Interviewer: The target is an Asp23/Gls24 family envelope stress response protein from Anaerobacillus, possibly just one domain of it, and the binder is a 64-residue minibinder.

Target: MLRKKLEKGELSIFDDVIKIITGMAITEQDGVAVSTTSIKGKLLEKVKPVSNSIKINTMNEKIVIDVKVAITYGKDIPKAMQELQNLIKNHVELFTGFTVQKVNVIVNQIIIED

Starting binder: NEDAEELAEFAAQLMQLMEFMQITMDEYAASGDPEDKAKLEKFEKWMSRLEEIFEEVIEELEAS

Co-folded model of the target and the binder:
């Protein structure tokens, strides 16, 4: 749990909230999706990050994010991973105000499109 | 039921995120800093997406 001081008081942020931000940031990049076992209904597949695919570690107001993703066949994987790392870092830092120390991305699935 | 429990937990997490973002948006609006005002535009866009997702989650819970 992270704590943030504001002018009106103090806020606390749970790791699960950071997971939601990370999952939504990933949906903004074409050709990348959070890896899933497809264990939920249609809505859950769209929006809920699978807990095993996004892991959050927080220590001393620093955030380390580990994500497992699927990438569309034919994408430049190193470039897409770097873009994804920047996207996640920027969104999490923007919405939480905390520093993201690093984002570790593992590509473990390939998406084949028609 | 296990899916419904996870969906309800997800809805609660969404509400927590939206509450946090609203408080942060209120701080940015009050600050008068142009940089903070630029952040508001991004927050508003994300809040709209989150509200749509939250409504879909609630509809799914009501259907179950």
């Amino acid at each position: 749990m992270l704590r943030k001081k504001l002018e009106k008081g103090e806020l606390s942020i749970f790791d699960d909230v950071i997971k939601i931000i990370t999952g939504m940031a990933i949906t903004e990049q074409d050709g990348v999706a959070v890896s899933t076992t497809s264990i939920k209904g249609k809505l859950l597949e769209k929006v809920k990050p699978v807990s095993n695919s996004i892991k959050i570690n927080t220590m001393n107001e620093k955030i380390v994010i580990d994500v497992k993703v699927a990438i569309t066949y034919g994408k430049d994987i190193p470039k897409a991973m770097q873009e994804l790392q920047n996207l996640i870092k920027n969104h999490v830092e923007l919405f939480t105000g905390f520093t993201v120390q690093k984002v570790n991305v593992i590509v473990n699935q390939i998406i084949i499109e028609d | 039921n296990e899916d419904a429990e996870e969906l309800a937990e997800f809805a609660a997490q969404l509400m927590q995120l939206m509450e946090f973002m609203q408080i942060t948006m209120d701080e940015y609006a009050a600050s008068g800093d142009p940089e903070d005002k630029a952040k508001l535009e991004k927050f508003e866009k994300w809040m709209s997406r989150l509200e749509e997702i939250f409504e879909e989650v609630i509809e799914e819970l009501e259907a179950s």

What is the site like?

Designer: Two binder helices lie across a largely hydrophobic target surface that includes I20, I21, M24, L43, L44, L94 and F95, with D16, T27 and E28 among its polar residues. Every structure and outcome here is a prediction, with no affinity measurements behind it. Each trial mutates the template, meaning the best design so far.

Interviewer: The first trial is Q13->M, where glutamine touches target D16 and I20. Does the modelled complex tighten or loosen?

Designer: Neither, so the template stays. Methionine keeps those neighbours and reaches target V50, apparently to little effect.

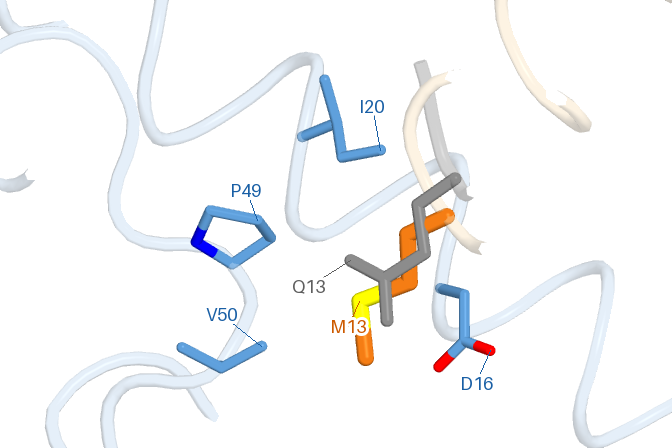
Q13->M near target D16, I20 and V50, with the old side chain gray, the new one orange and target residues blue. Each close-up shows one of several predicted models, with close polar atoms joined by dashes; the text counts only contacts that most of the models share.

Interviewer: Now Q13->W at that same spot, plus E27->K, which has no lasting target contact. Which way does predicted binding move?

Designer: Downward. The variant has no reliable placement. Tryptophan may be too bulky, but the charge reversal could also matter.

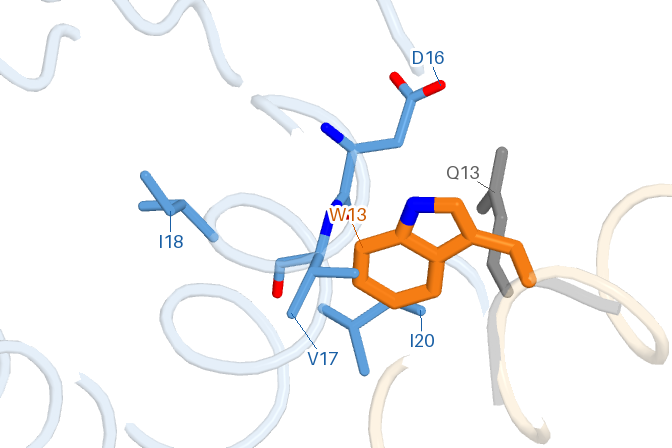
Q13->W, laid onto the earlier design's pose, near target D16, V17 and I20.

Interviewer: Take D3->W, F20->V and M21->R. D3 grazes target K40 and L44, F20 rests on target L11 and T96, and M21 on target F95. Where does this land against the template?

Designer: On par in the prediction, so it is set aside. The binder repositions: W3 meets target L43 and L44, V20 meets target L2, and R21 hydrogen-bonds to target L94's backbone. Binder L17 loses target V17 and I21, perhaps offsetting the gains.

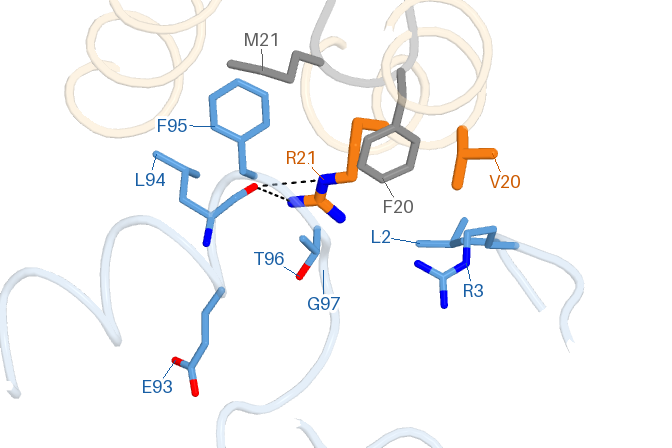
M21->R and F20->V, with the old binder laid onto the new pose, near target L2, L94, F95 and T96.

Interviewer: Suppose I introduce Q13->Y, beside target D16 and I20, and F43->L, against target L94 and F95. What happens?

Designer: Predicted binding stays put, as does the template. Y13 hydrogen-bonds to target D16 and the leucine keeps phenylalanine's partners, but binder W46 loses target I21, A25 and E28, a plausible trade-off.

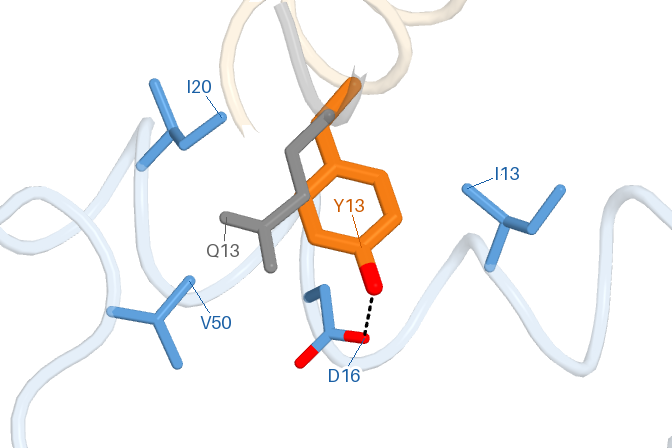
Q13->Y near target D16, I20 and V50.

Interviewer: W46 sits among target I21, M24, A25, H91 and F95, and hydrogen-bonds to target E28. Does W46->F tighten or loosen the complex?

Designer: It tightens the modelled complex and becomes the template. Phenylalanine gives up A25 and the hydrogen bond but keeps the rest. The binder resettles, and its R49 gains target E28 and M24's backbone. The smaller ring probably allows a closer fit.

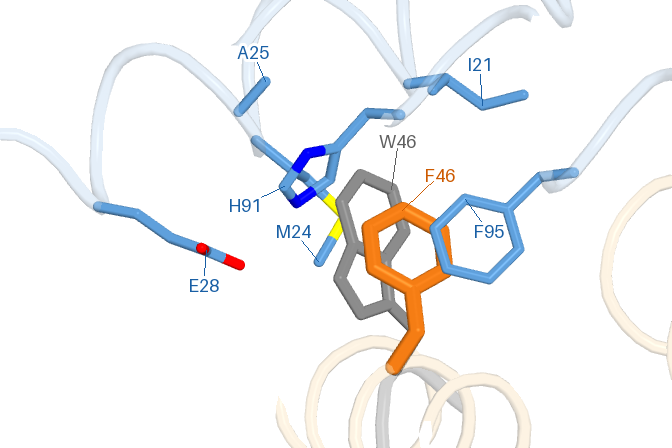
W46->F among target I21, M24, E28, H91 and F95.

Interviewer: In this template F20 touches target R3. In what direction would F20->Y move binding?

Designer: Downward, in the model. Tyrosine lies against target L11 and T96 as the binder shifts. Those contacts don't explain the loss.

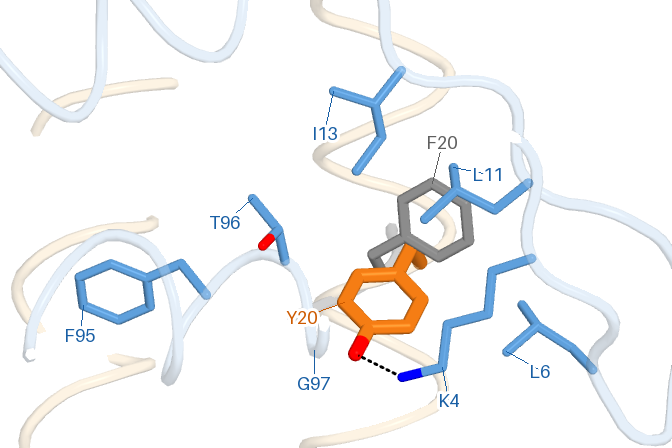
F20->Y near target L11, I13 and T96.

Interviewer: Next are Q13->I and I53->V. Q13 hydrogen-bonds to target D16, and I53 touches target M24. Where does the pair land?

Designer: Far above the template in the prediction, so both carry forward. I13 contacts target D16, V17 and I20, while V53 nestles among target M24, L43, L44 and V47. Compact, branched side chains seem to suit these greasy surfaces, though neither mutation can take sole credit.

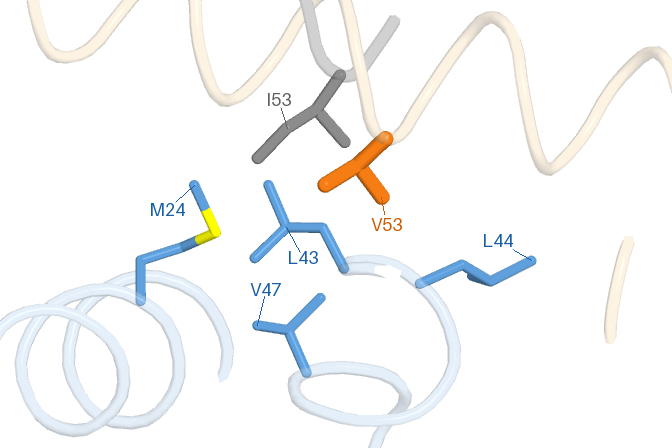
I53->V among target M24, L43, L44 and V47.

Interviewer: R49 forms a salt bridge with target E28 and hydrogen-bonds to target T27 and M24's backbone. What happens with R49->I?

Designer: Predicted binding decreases. Isoleucine still touches target M24 but cannot make those polar bonds, which likely matter more than the salt bridges gained elsewhere.

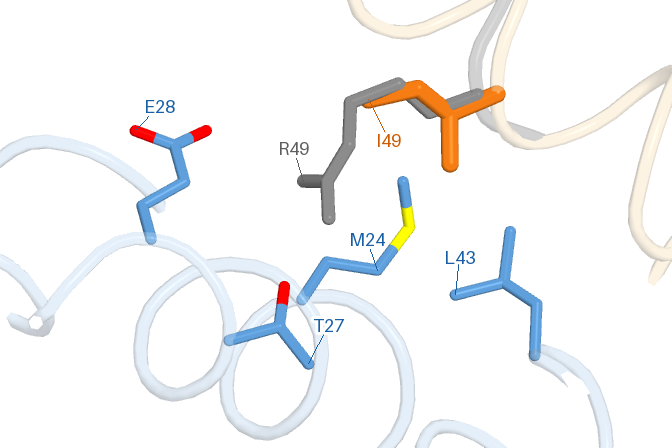
R49->I near target M24, T27 and E28.

Interviewer: Consider L17->I, E27->Y and R49->Y. L17 covers target V17, I20 and I21, E27 is free of the target, and R49 holds its polar network. Tighter or looser?

Designer: Much looser, as modelled. The binder moves, I17 keeps only target V17, Y49 keeps only target M24, and Y27 finds no partner. Lost packing and lost polar bonds probably both contribute.

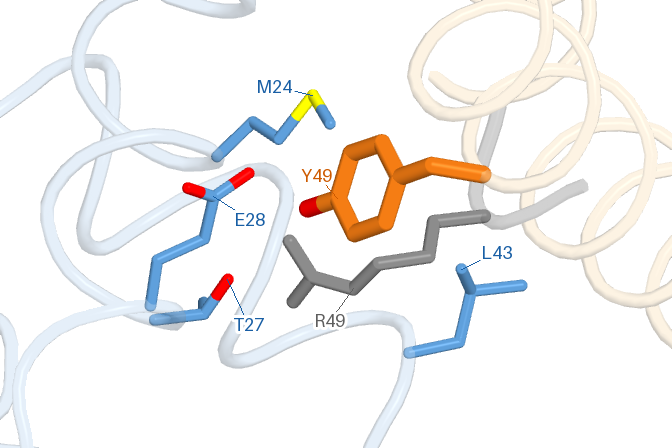
R49->Y near target M24, T27 and E28.

Interviewer: How about F46->Y, E52->D and E60->D? F46 sits among target I21, M24, H91 and F95, E52 brushes target L43, and E60 is near the like-charged target E45. Which direction?

Designer: Sharply downward, by prediction. Y46 loses target I21, neither aspartate engages, and binder R49 loses some of its hold. The hydroxyl may suit this hydrophobic pocket poorly, but it isn't tested alone.

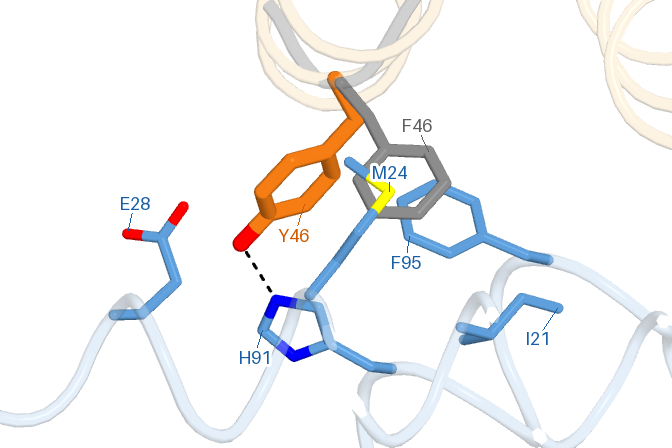
F46->Y among target I21, M24, H91 and F95.

Interviewer: Now F46->Y in that pocket, E27->A away from the target, and R49->L at the polar network. Where does that land?

Designer: Far below the template in the model. Y46 again misses target I21, and L49 touches target M24 and L43 without any polar bonds. Either could be costly.

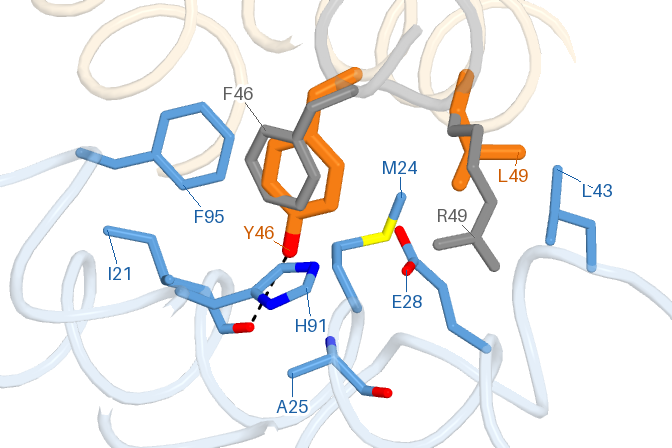
F46->Y and R49->L near target I21, M24, E28, L43 and F95.

Interviewer: F20 now just skims target L2. What happens if I introduce F20->W?

Designer: Binding is expected to stay put, so the template stands. Tryptophan spreads over target M1, L2, F95 and T96, yet more contact at this edge brings no evident benefit.

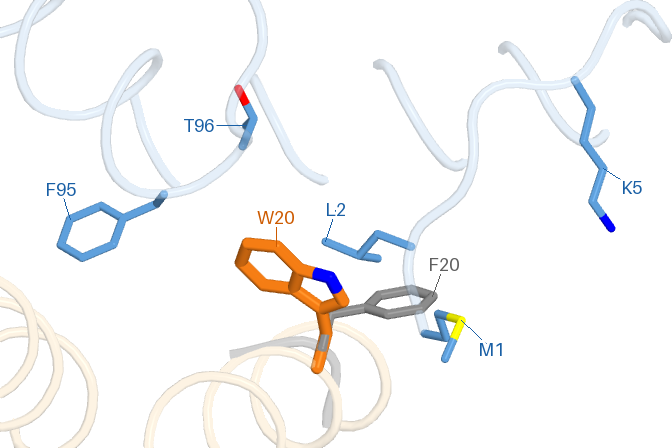
F20->W near target M1, L2, F95 and T96.

Interviewer: E56 lies against target K42 and L44 and hydrogen-bonds to the backbone of target L43 and L44. Does E56->K tighten or loosen things?

Designer: It loosens the computed complex. Lysine only grazes target L43. It cannot accept backbone hydrogen bonds as a carboxylate does, and target K42 may repel it.

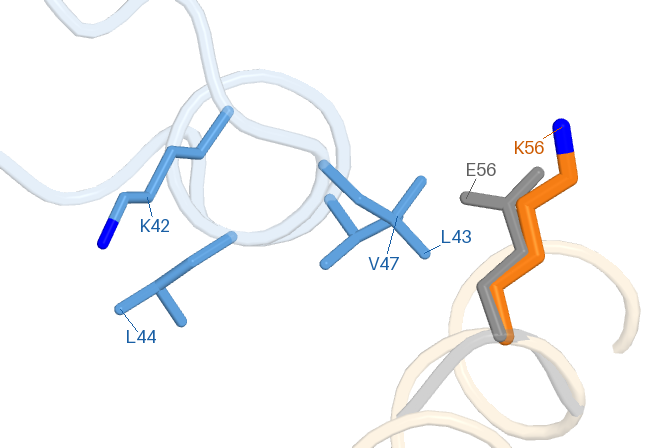
E56->K near target K42, L43 and L44.

Interviewer: Take F10->E, L14->M and R49->Y. F10 spans target I20, L44, V47, K48 and P49, L14 touches target I20, and R49 bridges to target E28. Which way?

Designer: Steeply downward in the prediction, with no dependable binding arrangement. Putting a charge on a hydrophobic patch is one suspect, and removing the arginine another.

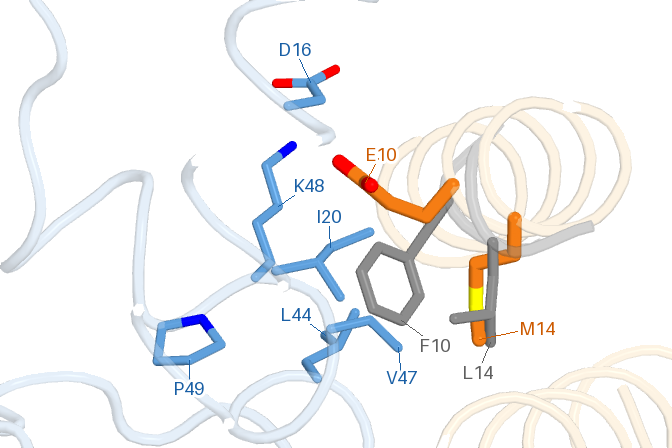
F10->E and L14->M near target I20, L44, V47 and K48.

Interviewer: Where does F46->H, in the pocket by target I21 and F95, land together with E52->L, which skirts target L43?

Designer: Far below the template, as computed, and the model cannot place it with confidence. Histidine may be too polar for the pocket, though the leucine's share is unknown.

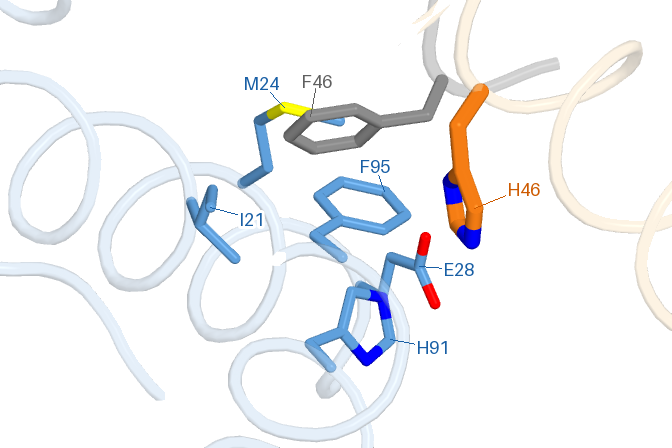
F46->H among target I21, M24, H91 and F95.

Interviewer: V57 rests on target L44. What happens with V57->F?

Designer: Predicted binding decreases greatly. Phenylalanine makes no lasting contact, binder V53 loses target L44, and binder E56 loses target K42. The rigid ring probably doesn't fit beside this stretch.

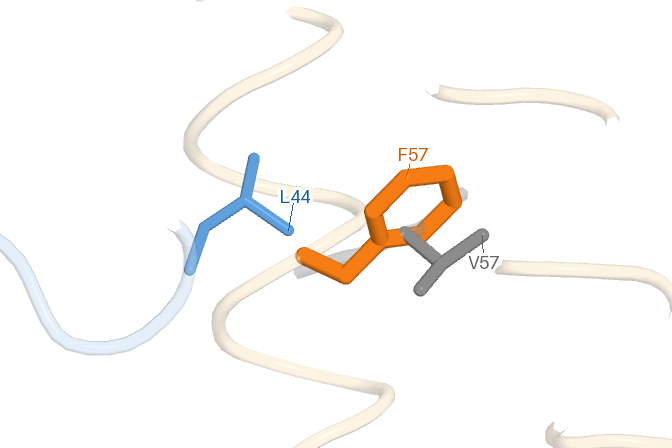
V57->F near target L44.

Interviewer: Now F20->Y, M21->L and F43->H. F20 skims target L2, M21 touches target F95, and F43 touches target L94 and F95. Tighter or looser?

Designer: Tighter in the model, making this the template. L21 and H43 keep their predecessors' partners, while Y20 lies against target L11, I13 and T96 and hydrogen-bonds to T96's backbone. That bond may help, but F20->Y alone fared worse on an earlier template, so any benefit appears to depend on context.

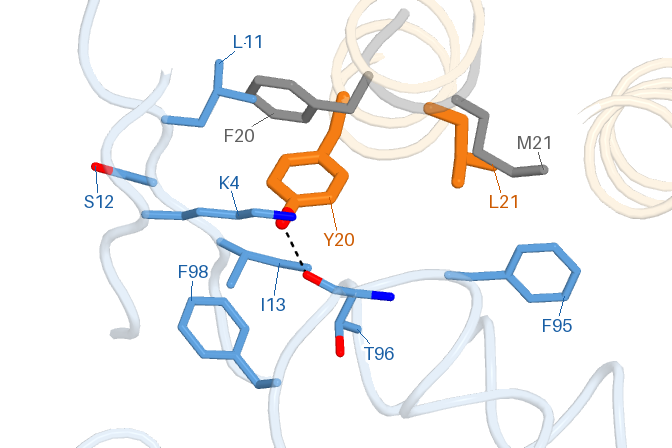
F20->Y and M21->L near target L11, I13, F95 and T96.

Interviewer: Back to V57, against target L44. In what direction would V57->L move binding?

Designer: In none; the prediction is about level and valine stays. Leucine keeps the same contact, suggesting that a modestly larger aliphatic side chain is tolerated.

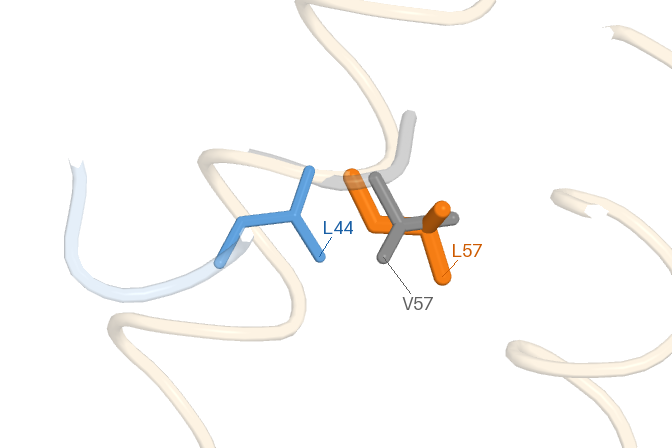
V57->L near target L44.

Interviewer: Which design is best overall?

Designer: The one carrying Q13->I, F20->Y, M21->L, F43->H, W46->F and I53->V. It is predicted to bind far better than the start, with a confidently modelled interface.

Final binder: NEDAEELAEFAAILMQLMEYLQITMDEYAASGDPEDKAKLEKHEKFMSRLEEVFEEVIEELEAS

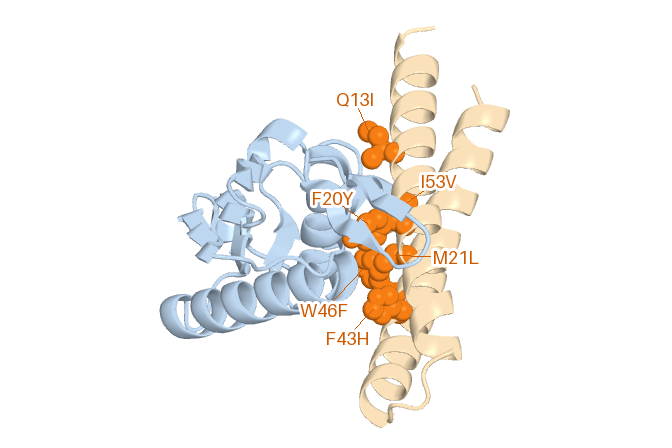
The whole final complex, with the target pale blue, the binder pale orange and the side chains that differ from the start as orange spheres.

Interviewer: So what does this target want from a binder?

Designer: The predictions favor well-fitted hydrophobic side chains with polar anchors alongside. On the first helix, binder F10, I13, L14 and L17 cover the patch around target I20. On the second, F46 suits the pocket of target I21, M24, H91 and F95, while compact aliphatic residues at binder 53 and 57 meet target L44. The anchors are binder R49, reaching target T27 and E28, and binder E56, at target L44's backbone. Binder Y20, L21 and H43 are favored as a set around target F95 and T96.

The predictions argue against replacing the arginine at binder 49, reversing the charge at 56, or putting an aromatic ring at 57. Tryptophan at 46 does less well than phenylalanine. Polar rings at 46 and a charge at 10 also look unfavorable, though they appear only alongside other mutations.